# Substitutions in a minibinder against a DinB superfamily protein

The target was a DinB superfamily protein from the Bacillus cereus group, possibly just one domain of it. Its site was largely helical, with hydrophobic and aromatic side chains bordered by charged ones.

Target sequence: MNFVIDKIDGLNIEFSKIVSMMNYARFTTIQAVEGLTIEELDYLYDDEANSIGMLLYHMVAIEIYYQIHTFKDREPTDTELEHWLPGVELGNLGRQKIKGNSIDYYINTLQEVRSKTIETFQSLLLPWNKV

The starting binder had 64 residues and three helices: MDEELAREIEREAEREVERFGGNPLLAAAALWVQFMEFIPPGSPEARALARIMRELLREYRRSR

A model of the two together, with the target as the first chain:
């Protein structure tokens, strides 16, 4: 009987399409900011602006928040929140804390958090095995 | 705060569940890619998305 195998293959195909969309979205973000210097990443148009670095860190912080909330079924701990809060809130806290980082730092962090998201969905999708 | 966007997220979640043959995990993954990067944290929209995602994961685990 192949119907269980066929169902798993169908789920893997649909998941692969979603992963491709996630990777494409991340690729377009990285392509848009690739090659920026620390000075360009930290640039503030005025004293109320968000720098490019702040916005990239924001994307990381938001994805980590949803990883905890969705996959762990809880709110972040105080320690987790303190670490990511500058990226979540932005504003004066973000401007004070998110600076001096290279483009490679942001790219690697963005890729790392997205890989964790994909790996977690993939691990949950795989059929429960009675081995 | 735009409650219309929160309702739109809820309607889209229902469509994604139907689209994937009742597989809530795939629906959650599809919602992740569509909305997660665009919704301000702490907004009613973000709370709606977070609640829907957790419920989809709970439903998926129950169906195992």
């Amino acid at each position: 009987m192949n119907f269980v195998i066929d169902k798993i293959d169908g789920l893997n195909i649909e998941f692969s399409k979603i992963v491709s969309m996630m990777n494409y979205a991340r690729f377009t973000t990285i392509q848009a900011v690739e090659g920026l210097t620390i000075e360009e990443l930290d640039y503030l148009y005025d004293d109320e602006a968000n720098s490019i670095g702040m916005l990239l860190y924001h994307m990381v912080a938001i994805e980590i928040y949803y990883q905890i909330h969705t996959f762990k079924d809880r709110e972040p701990t105080d320690t987790e929140l303190e670490h990511w809060l500058p990226g979540v809130e932005l504003g004066n806290l973000g401007r004070q804390k998110i600076k001096g980082n290279s483009i490679d730092y942001y790219i690697n962090t963005l890729q790392e958090v997205r890989s964790k998201t994909i790996e977690t969905f993939q691990s949950l999708l795989l059929p429960w095995n009675k081995v | 705060m735009d409650e219309e966007l929160a309702r739109e997220i809820e309607r889209e979640a229902e469509r994604e569940v139907e689209r994937f043959g009742g597989n809530p995990l795939l629906a959650a993954a599809a919602l992740w890619v569509q909305f997660m990067e665009f919704i301000p944290p702490g907004s009613p929209e973000a709370r709606a998305l977070a609640r829907i995602m957790r419920e989809l994961l709970r439903e998926y685990r129950r169906s195992r």

All structures and effects here were computed, and none was confirmed by experiment. Each mutant was built from and compared with the reference, meaning the best design up to that point.

## 1. Arg54 to Glu

Binder Arg54, in helix 3, hydrogen-bonded to target His69 and formed salt bridges with Asp73 and Glu75. With Glu there, the modelled interface deteriorated sharply. The binder could no longer be placed with confidence, probably because a negative charge now faced two acidic side chains.

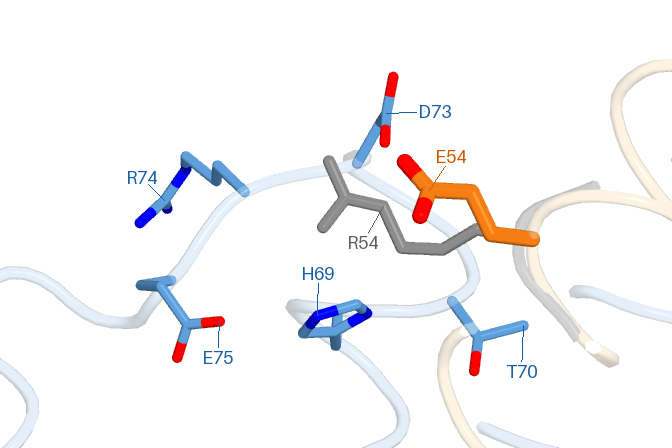
Arg54 to Glu near target His69, Asp73 and Glu75, with the old side chain gray, the new one orange and target residues blue. Here and below, any dashes link polar atoms that lie close in one sampled model; only those that persist from model to model count as bonds in the text.

## 2. Ala46 to Gly and Arg64 to Gln

In helix 3, binder Ala46 grazed target Tyr66, while the terminal Arg64 hydrogen-bonded to the backbone of target Leu126 and lay against Pro127 and Trp128. Computed binding went up greatly, and this mutant became the reference.

Gly46 still grazed Tyr66, and Gln64 only brushed Pro127. However, binder Pro41 and the backbone of Ile39 gained contacts with Tyr66. Removing a methyl group may have let their loop settle, though neither substitution was tested alone.

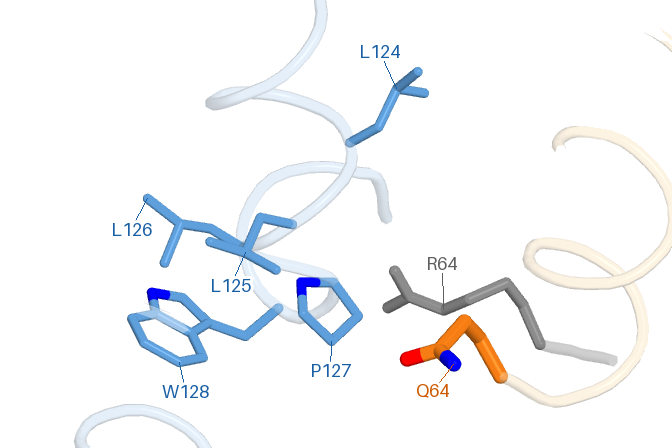
Arg64 to Gln beside target Leu126, Pro127 and Trp128.

## 3. Ala29 to Leu and Trp32 to Tyr

In helix 2, binder Ala29 touched target Ile18 and Phe121, and Trp32 reached a broad patch that included Tyr66, Gln67, Thr70 and Phe71. The pair was predicted to weaken binding severely.

Leu29 added target Phe15 and Met22, but Tyr32 lost all four of those tryptophan partners, despite a new hydrogen bond to Thr117. The smaller ring may have underfilled the site, or the leucine may have crowded it.

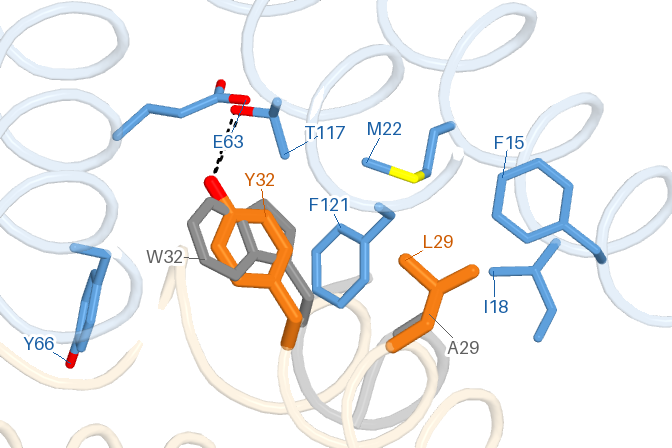
Ala29 to Leu and Trp32 to Tyr among target Phe15, Ile18, Met22, Tyr66 and Phe121.

## 4. Arg54 to Gln

In the reference, binder Arg54 hydrogen-bonded to the backbone of target His69, touched Thr70 and paired with Asp73. The predicted effect of Gln was negative. It kept the hydrogen bond and the packing but lost the salt bridge, which, together with the Glu result, suggested that the positive charge mattered.

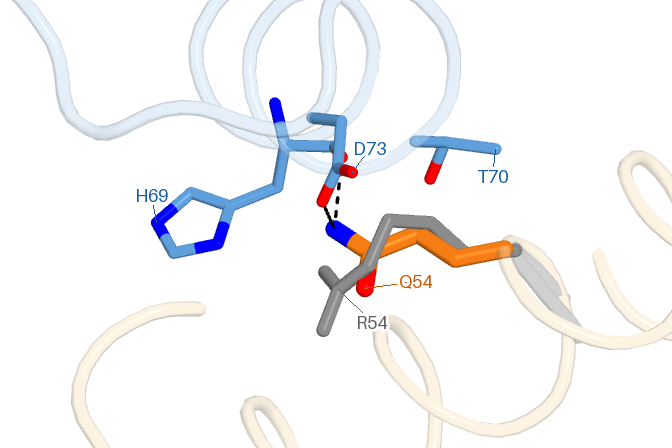
Arg54 to Gln beside target His69, Thr70 and Asp73.

## 5. Arg47 to Glu

Binder Arg47, also in helix 3, formed a salt bridge with target Glu75. Reversing its charge left computed binding about the same, so the reference stood. Glu47 had no steady partner, but binder Arg54 picked up Glu75, perhaps making up the loss.

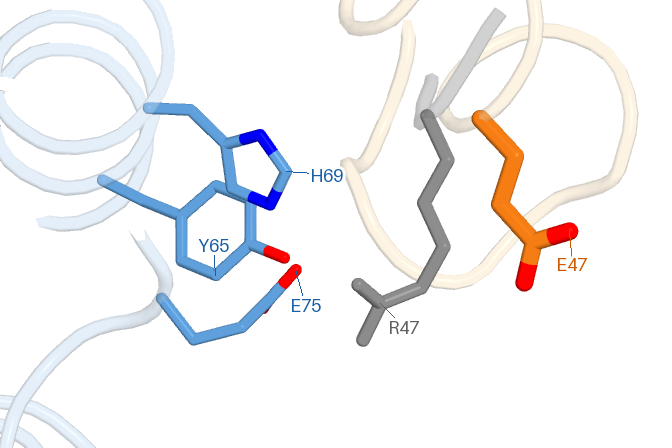
Arg47 to Glu near target Tyr65, His69 and Glu75.

## 6. Gly46 to Leu

Binder Gly46 made only glancing contact with target Tyr66. With Leu, the binder was less likely to bind, by the model.

The leucine reached target Ile62, Tyr65 and Tyr66, but binder Ile39 lost its backbone hydrogen bond to Tyr66, and Pro41 left Ile62. The added bulk seemed to displace the neighbouring loop.

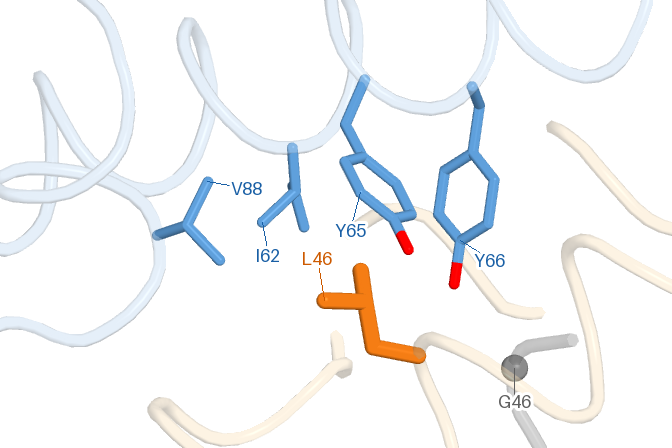
Gly46 to Leu among target Ile62, Tyr65, Tyr66 and Val88.

## 7. Leu26 to Trp

Binder Leu26, in helix 2, rested against target Glu14, Phe15 and Ile18. Computed binding went down with Trp. The new ring kept Glu14 and Ile18 but lost Phe15, possibly because it was too large and rigid to sit where leucine had.

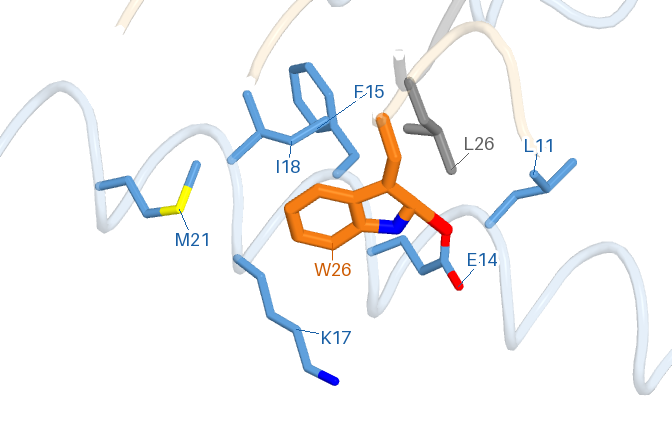
Leu26 to Trp near target Glu14, Phe15 and Ile18.

## 8. Pro41 to Arg

Binder Pro41, in the loop between helices 2 and 3, nestled against target Ile62, Tyr65 and Tyr66. The modelled interface deteriorated with Arg.

Arginine kept the first two partners but lost Tyr66, and the backbone hydrogen bond from binder Ile39 went too. Proline's compact, rigid ring had probably both suited this hydrophobic surface and held the loop in shape.

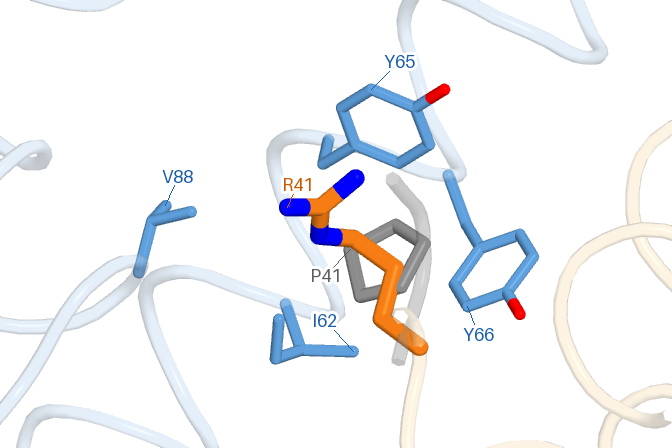
Pro41 to Arg beside target Ile62, Tyr65, Tyr66 and Val88.

## 9. Glu37 to Met and Gln64 to Glu

Binder Glu37, in helix 2, bridged to target Arg26 and Arg114 but lay near the like-charged Glu63, while binder Gln64 brushed target Pro127. The predicted effect was neutral, and neither substitution was kept.

Met37 turned to target Met59 and Ile62, and Glu64 remained peripheral. Hydrophobic packing and relief of repulsion may have offset the lost salt bridges.

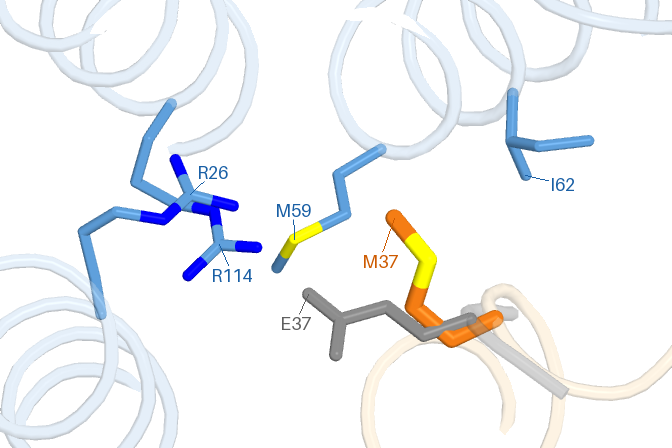
Glu37 to Met among target Arg26, Met59, Ile62 and Arg114.

## 10. Ala50 to Met

Binder Ala50, in helix 3, touched target Tyr66 and His69. Met made little difference to computed binding and was not retained. It added target Tyr65, but binder Phe20 and Leu26 both lost target Ile18, so gains and losses may have cancelled.

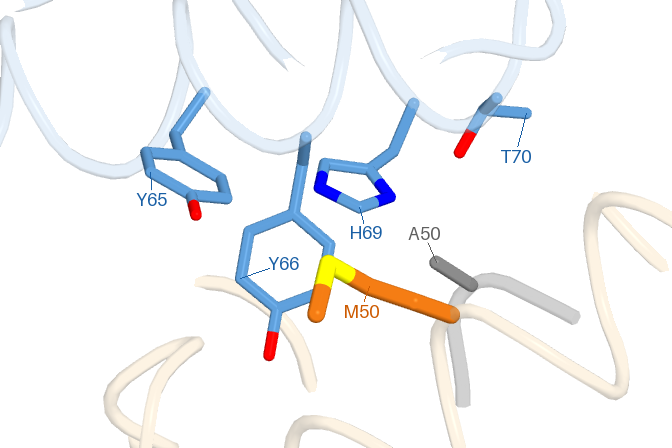
Ala50 to Met beside target Tyr65, Tyr66 and His69.

## 11. Leu57 to Ile

Farther along helix 3, binder Leu57 lay against target Phe71 and Leu124. Its isomer was predicted to strengthen binding, making this the new reference.

Ile57 had the same partners, and binder Tyr60 gained packing against target Leu125. Branching nearer the backbone may have improved the fit, though the contacts explained little.

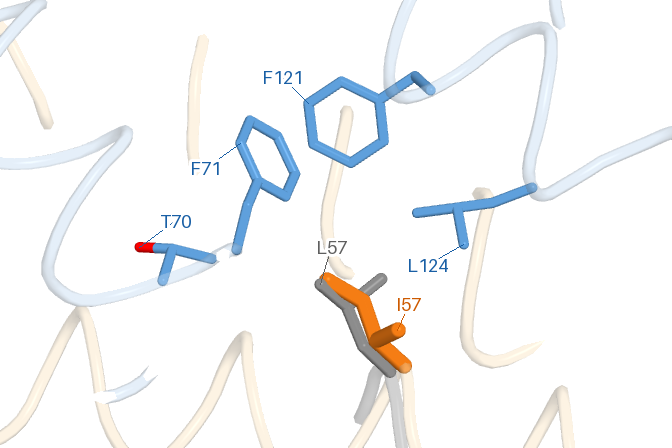
Leu57 to Ile between target Phe71 and Leu124.

## 12. Ala29 to Val and Ala50 to Ser

Binder Ala29 contacted target Ile18 and Phe121, and binder Ala50 contacted target Tyr66 and His69. The modelled interface neither improved nor deteriorated appreciably, and the reference was unchanged.

Val29 added target Phe15, whereas Ser50 lost Tyr66, and binder Trp32 lost Met22 and a hydrogen bond to Glu63. Any benefit from valine's larger hydrophobic surface may have been cancelled by these losses.

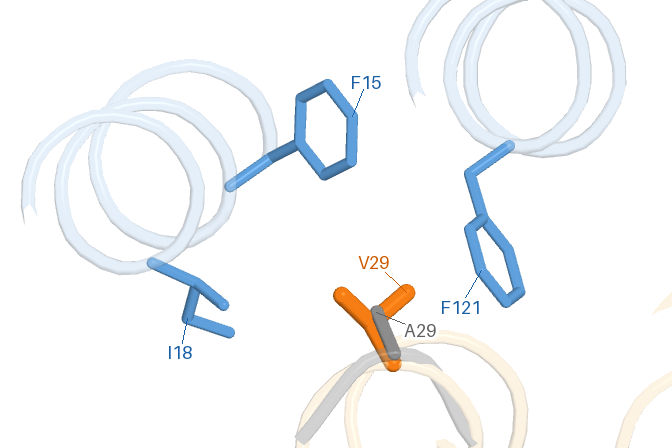
Ala29 to Val facing target Phe15, Ile18 and Phe121.

## 13. Glu16 to Gln and Ala29 to Val

Binder Glu16, in helix 1, had no steady target contact, and Ala29 again sat against target Ile18 and Phe121. This time the modelled interface improved, and both substitutions were carried forward.

Val29 reached target Phe15 as before, with the same losses at binder Trp32, while Gln16 stayed out of contact. Valine may have filled a small hydrophobic space, with Ser50 masking that benefit earlier. Removing the charge at position 16 could also have helped, so the credit remained uncertain.

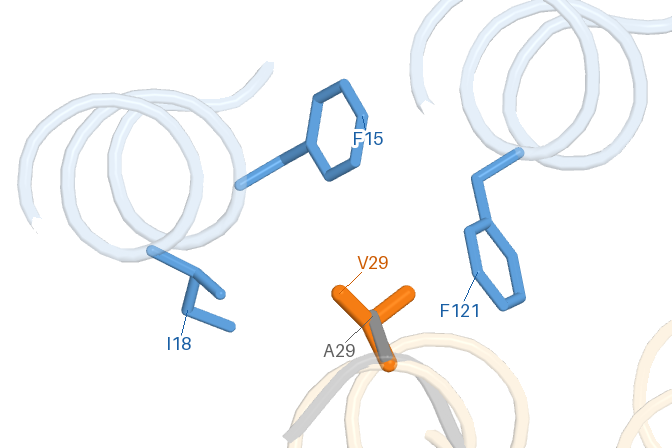
Ala29 to Val with target Phe15, Ile18 and Phe121.

## 14. Glu37 to Met and Tyr60 to His

Binder Glu37 paired with target Arg26 and Arg114, and Tyr60, in helix 3, leaned on target Leu125 and hydrogen-bonded to its backbone. Computed binding held roughly level, and the pair was not adopted.

Met37 again found target Met59 and Ile62, while His60 bonded to the backbone of Leu124. Each residue seemed to have found a comparable replacement interaction.

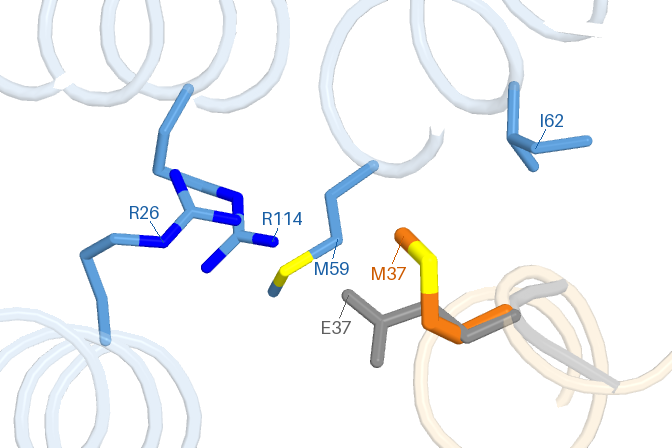
Glu37 to Met near target Arg26, Met59, Ile62 and Arg114.

## 15. Tyr60 to Arg

Binder Tyr60 offered target Leu125 both a ring to rest against and a hydrogen bond. Arg was predicted to weaken binding.

It only skimmed target Leu124, and binder Glu37 lost its salt bridge to target Arg26. Unlike Tyr or His, the flexible arginine made no backbone hydrogen bond here, which may explain the decline.

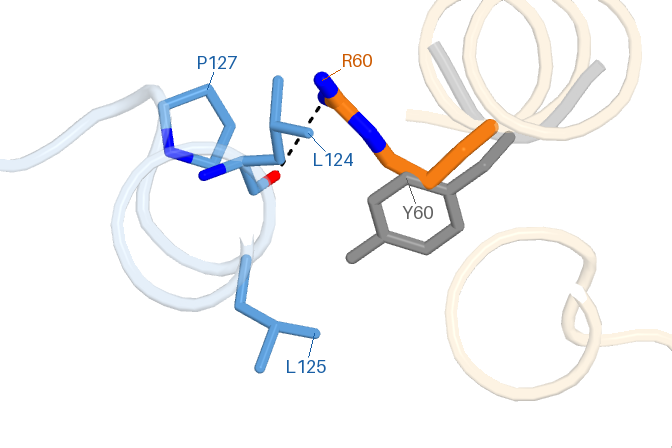
Tyr60 to Arg beside target Leu124, Leu125 and Pro127.

## 16. Met36 to Arg and Leu49 to Val

Binder Met36, in helix 2, lay across target Ile62, Glu63 and Tyr66, and Leu49, in helix 3, also touched Tyr66. By the model, this mutant was far less likely to bind.

Both new residues kept Tyr66, but Arg36 lost its other partners and came close to target Arg114. Binder Trp32 also lost target Gln67, Thr70 and Phe71. Charge repulsion beside the hydrophobic centre was a plausible cause, although the shorter Val49 could have contributed.

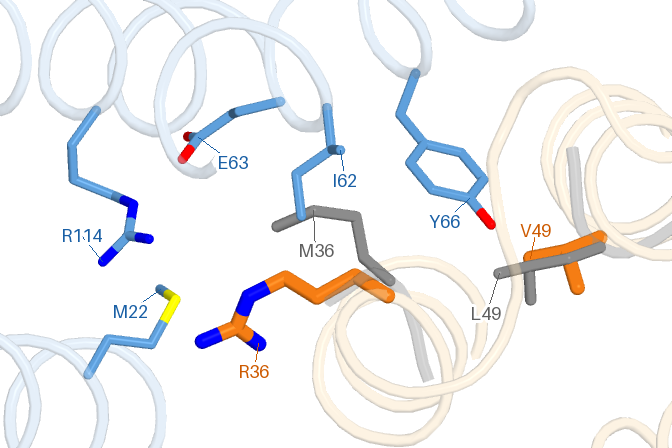
Met36 to Arg and Leu49 to Val near target Ile62, Glu63, Tyr66 and Arg114.

## 17. Arg47 to Ala and Ile57 to Val

Binder Arg47 paired with target Glu75, and binder Ile57 was seated against target Phe71 and Leu124. The predicted effect was strongly negative.

Ala47 made no steady contact, and Val57 lost Phe71 and merely grazed Thr70 and Leu124. Since an earlier reference had tolerated losing Arg47, the shortened side chain at 57 was the likelier cause, though it was not tested alone.

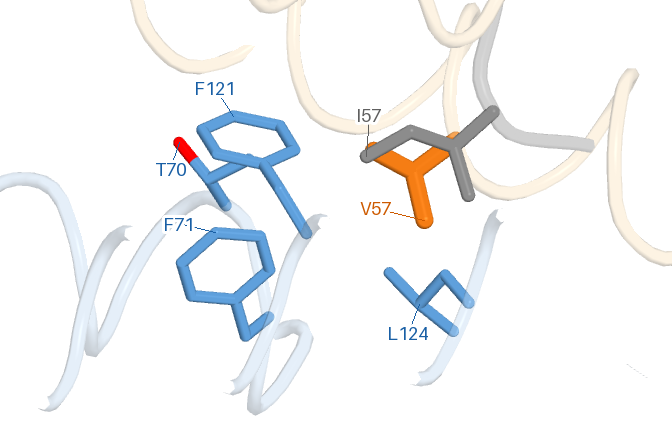
Ile57 to Val among target Thr70, Phe71 and Leu124.

## The resulting design and the target's preferences

The best design was mutant 13, which carried Glu16 to Gln, Ala29 to Val, Ala46 to Gly, Leu57 to Ile and Arg64 to Gln. Its interface was confidently predicted, and computed binding was far above the start.

Final sequence: MDEELAREIEREAERQVERFGGNPLLAAVALWVQFMEFIPPGSPEGRALARIMRELIREYRRSQ

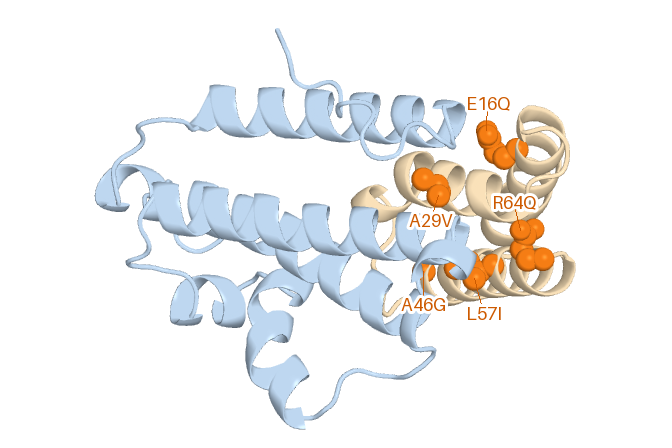
The final complex, with the target pale blue, the binder pale orange and side chains that differ from the start as orange spheres.

The predictions favored a closely fitted hydrophobic centre. In helix 2, that meant binder Leu26 and Val29 against target Phe15, Trp32 spanning Tyr66, Phe71 and Phe121, and Met36 beside Ile62, although positions 29, 32 and 36 were only changed in pairs. Around target Tyr66, they favored Pro41 and minimal bulk at binder position 46. In helix 3, they favored a positive charge at 54 for target Asp73, Ile at 57 for Phe71 and Leu124, and a ring at 60 able to hydrogen-bond to the target backbone. Binder positions 37, 47 and 50 appeared more tolerant.

The models argued against an acidic or neutral replacement at binder position 54, Trp at 26, Leu at 46 and Arg at 41 or 60. With less certainty, they also argued against Arg at 36 and smaller side chains at 32 or 57.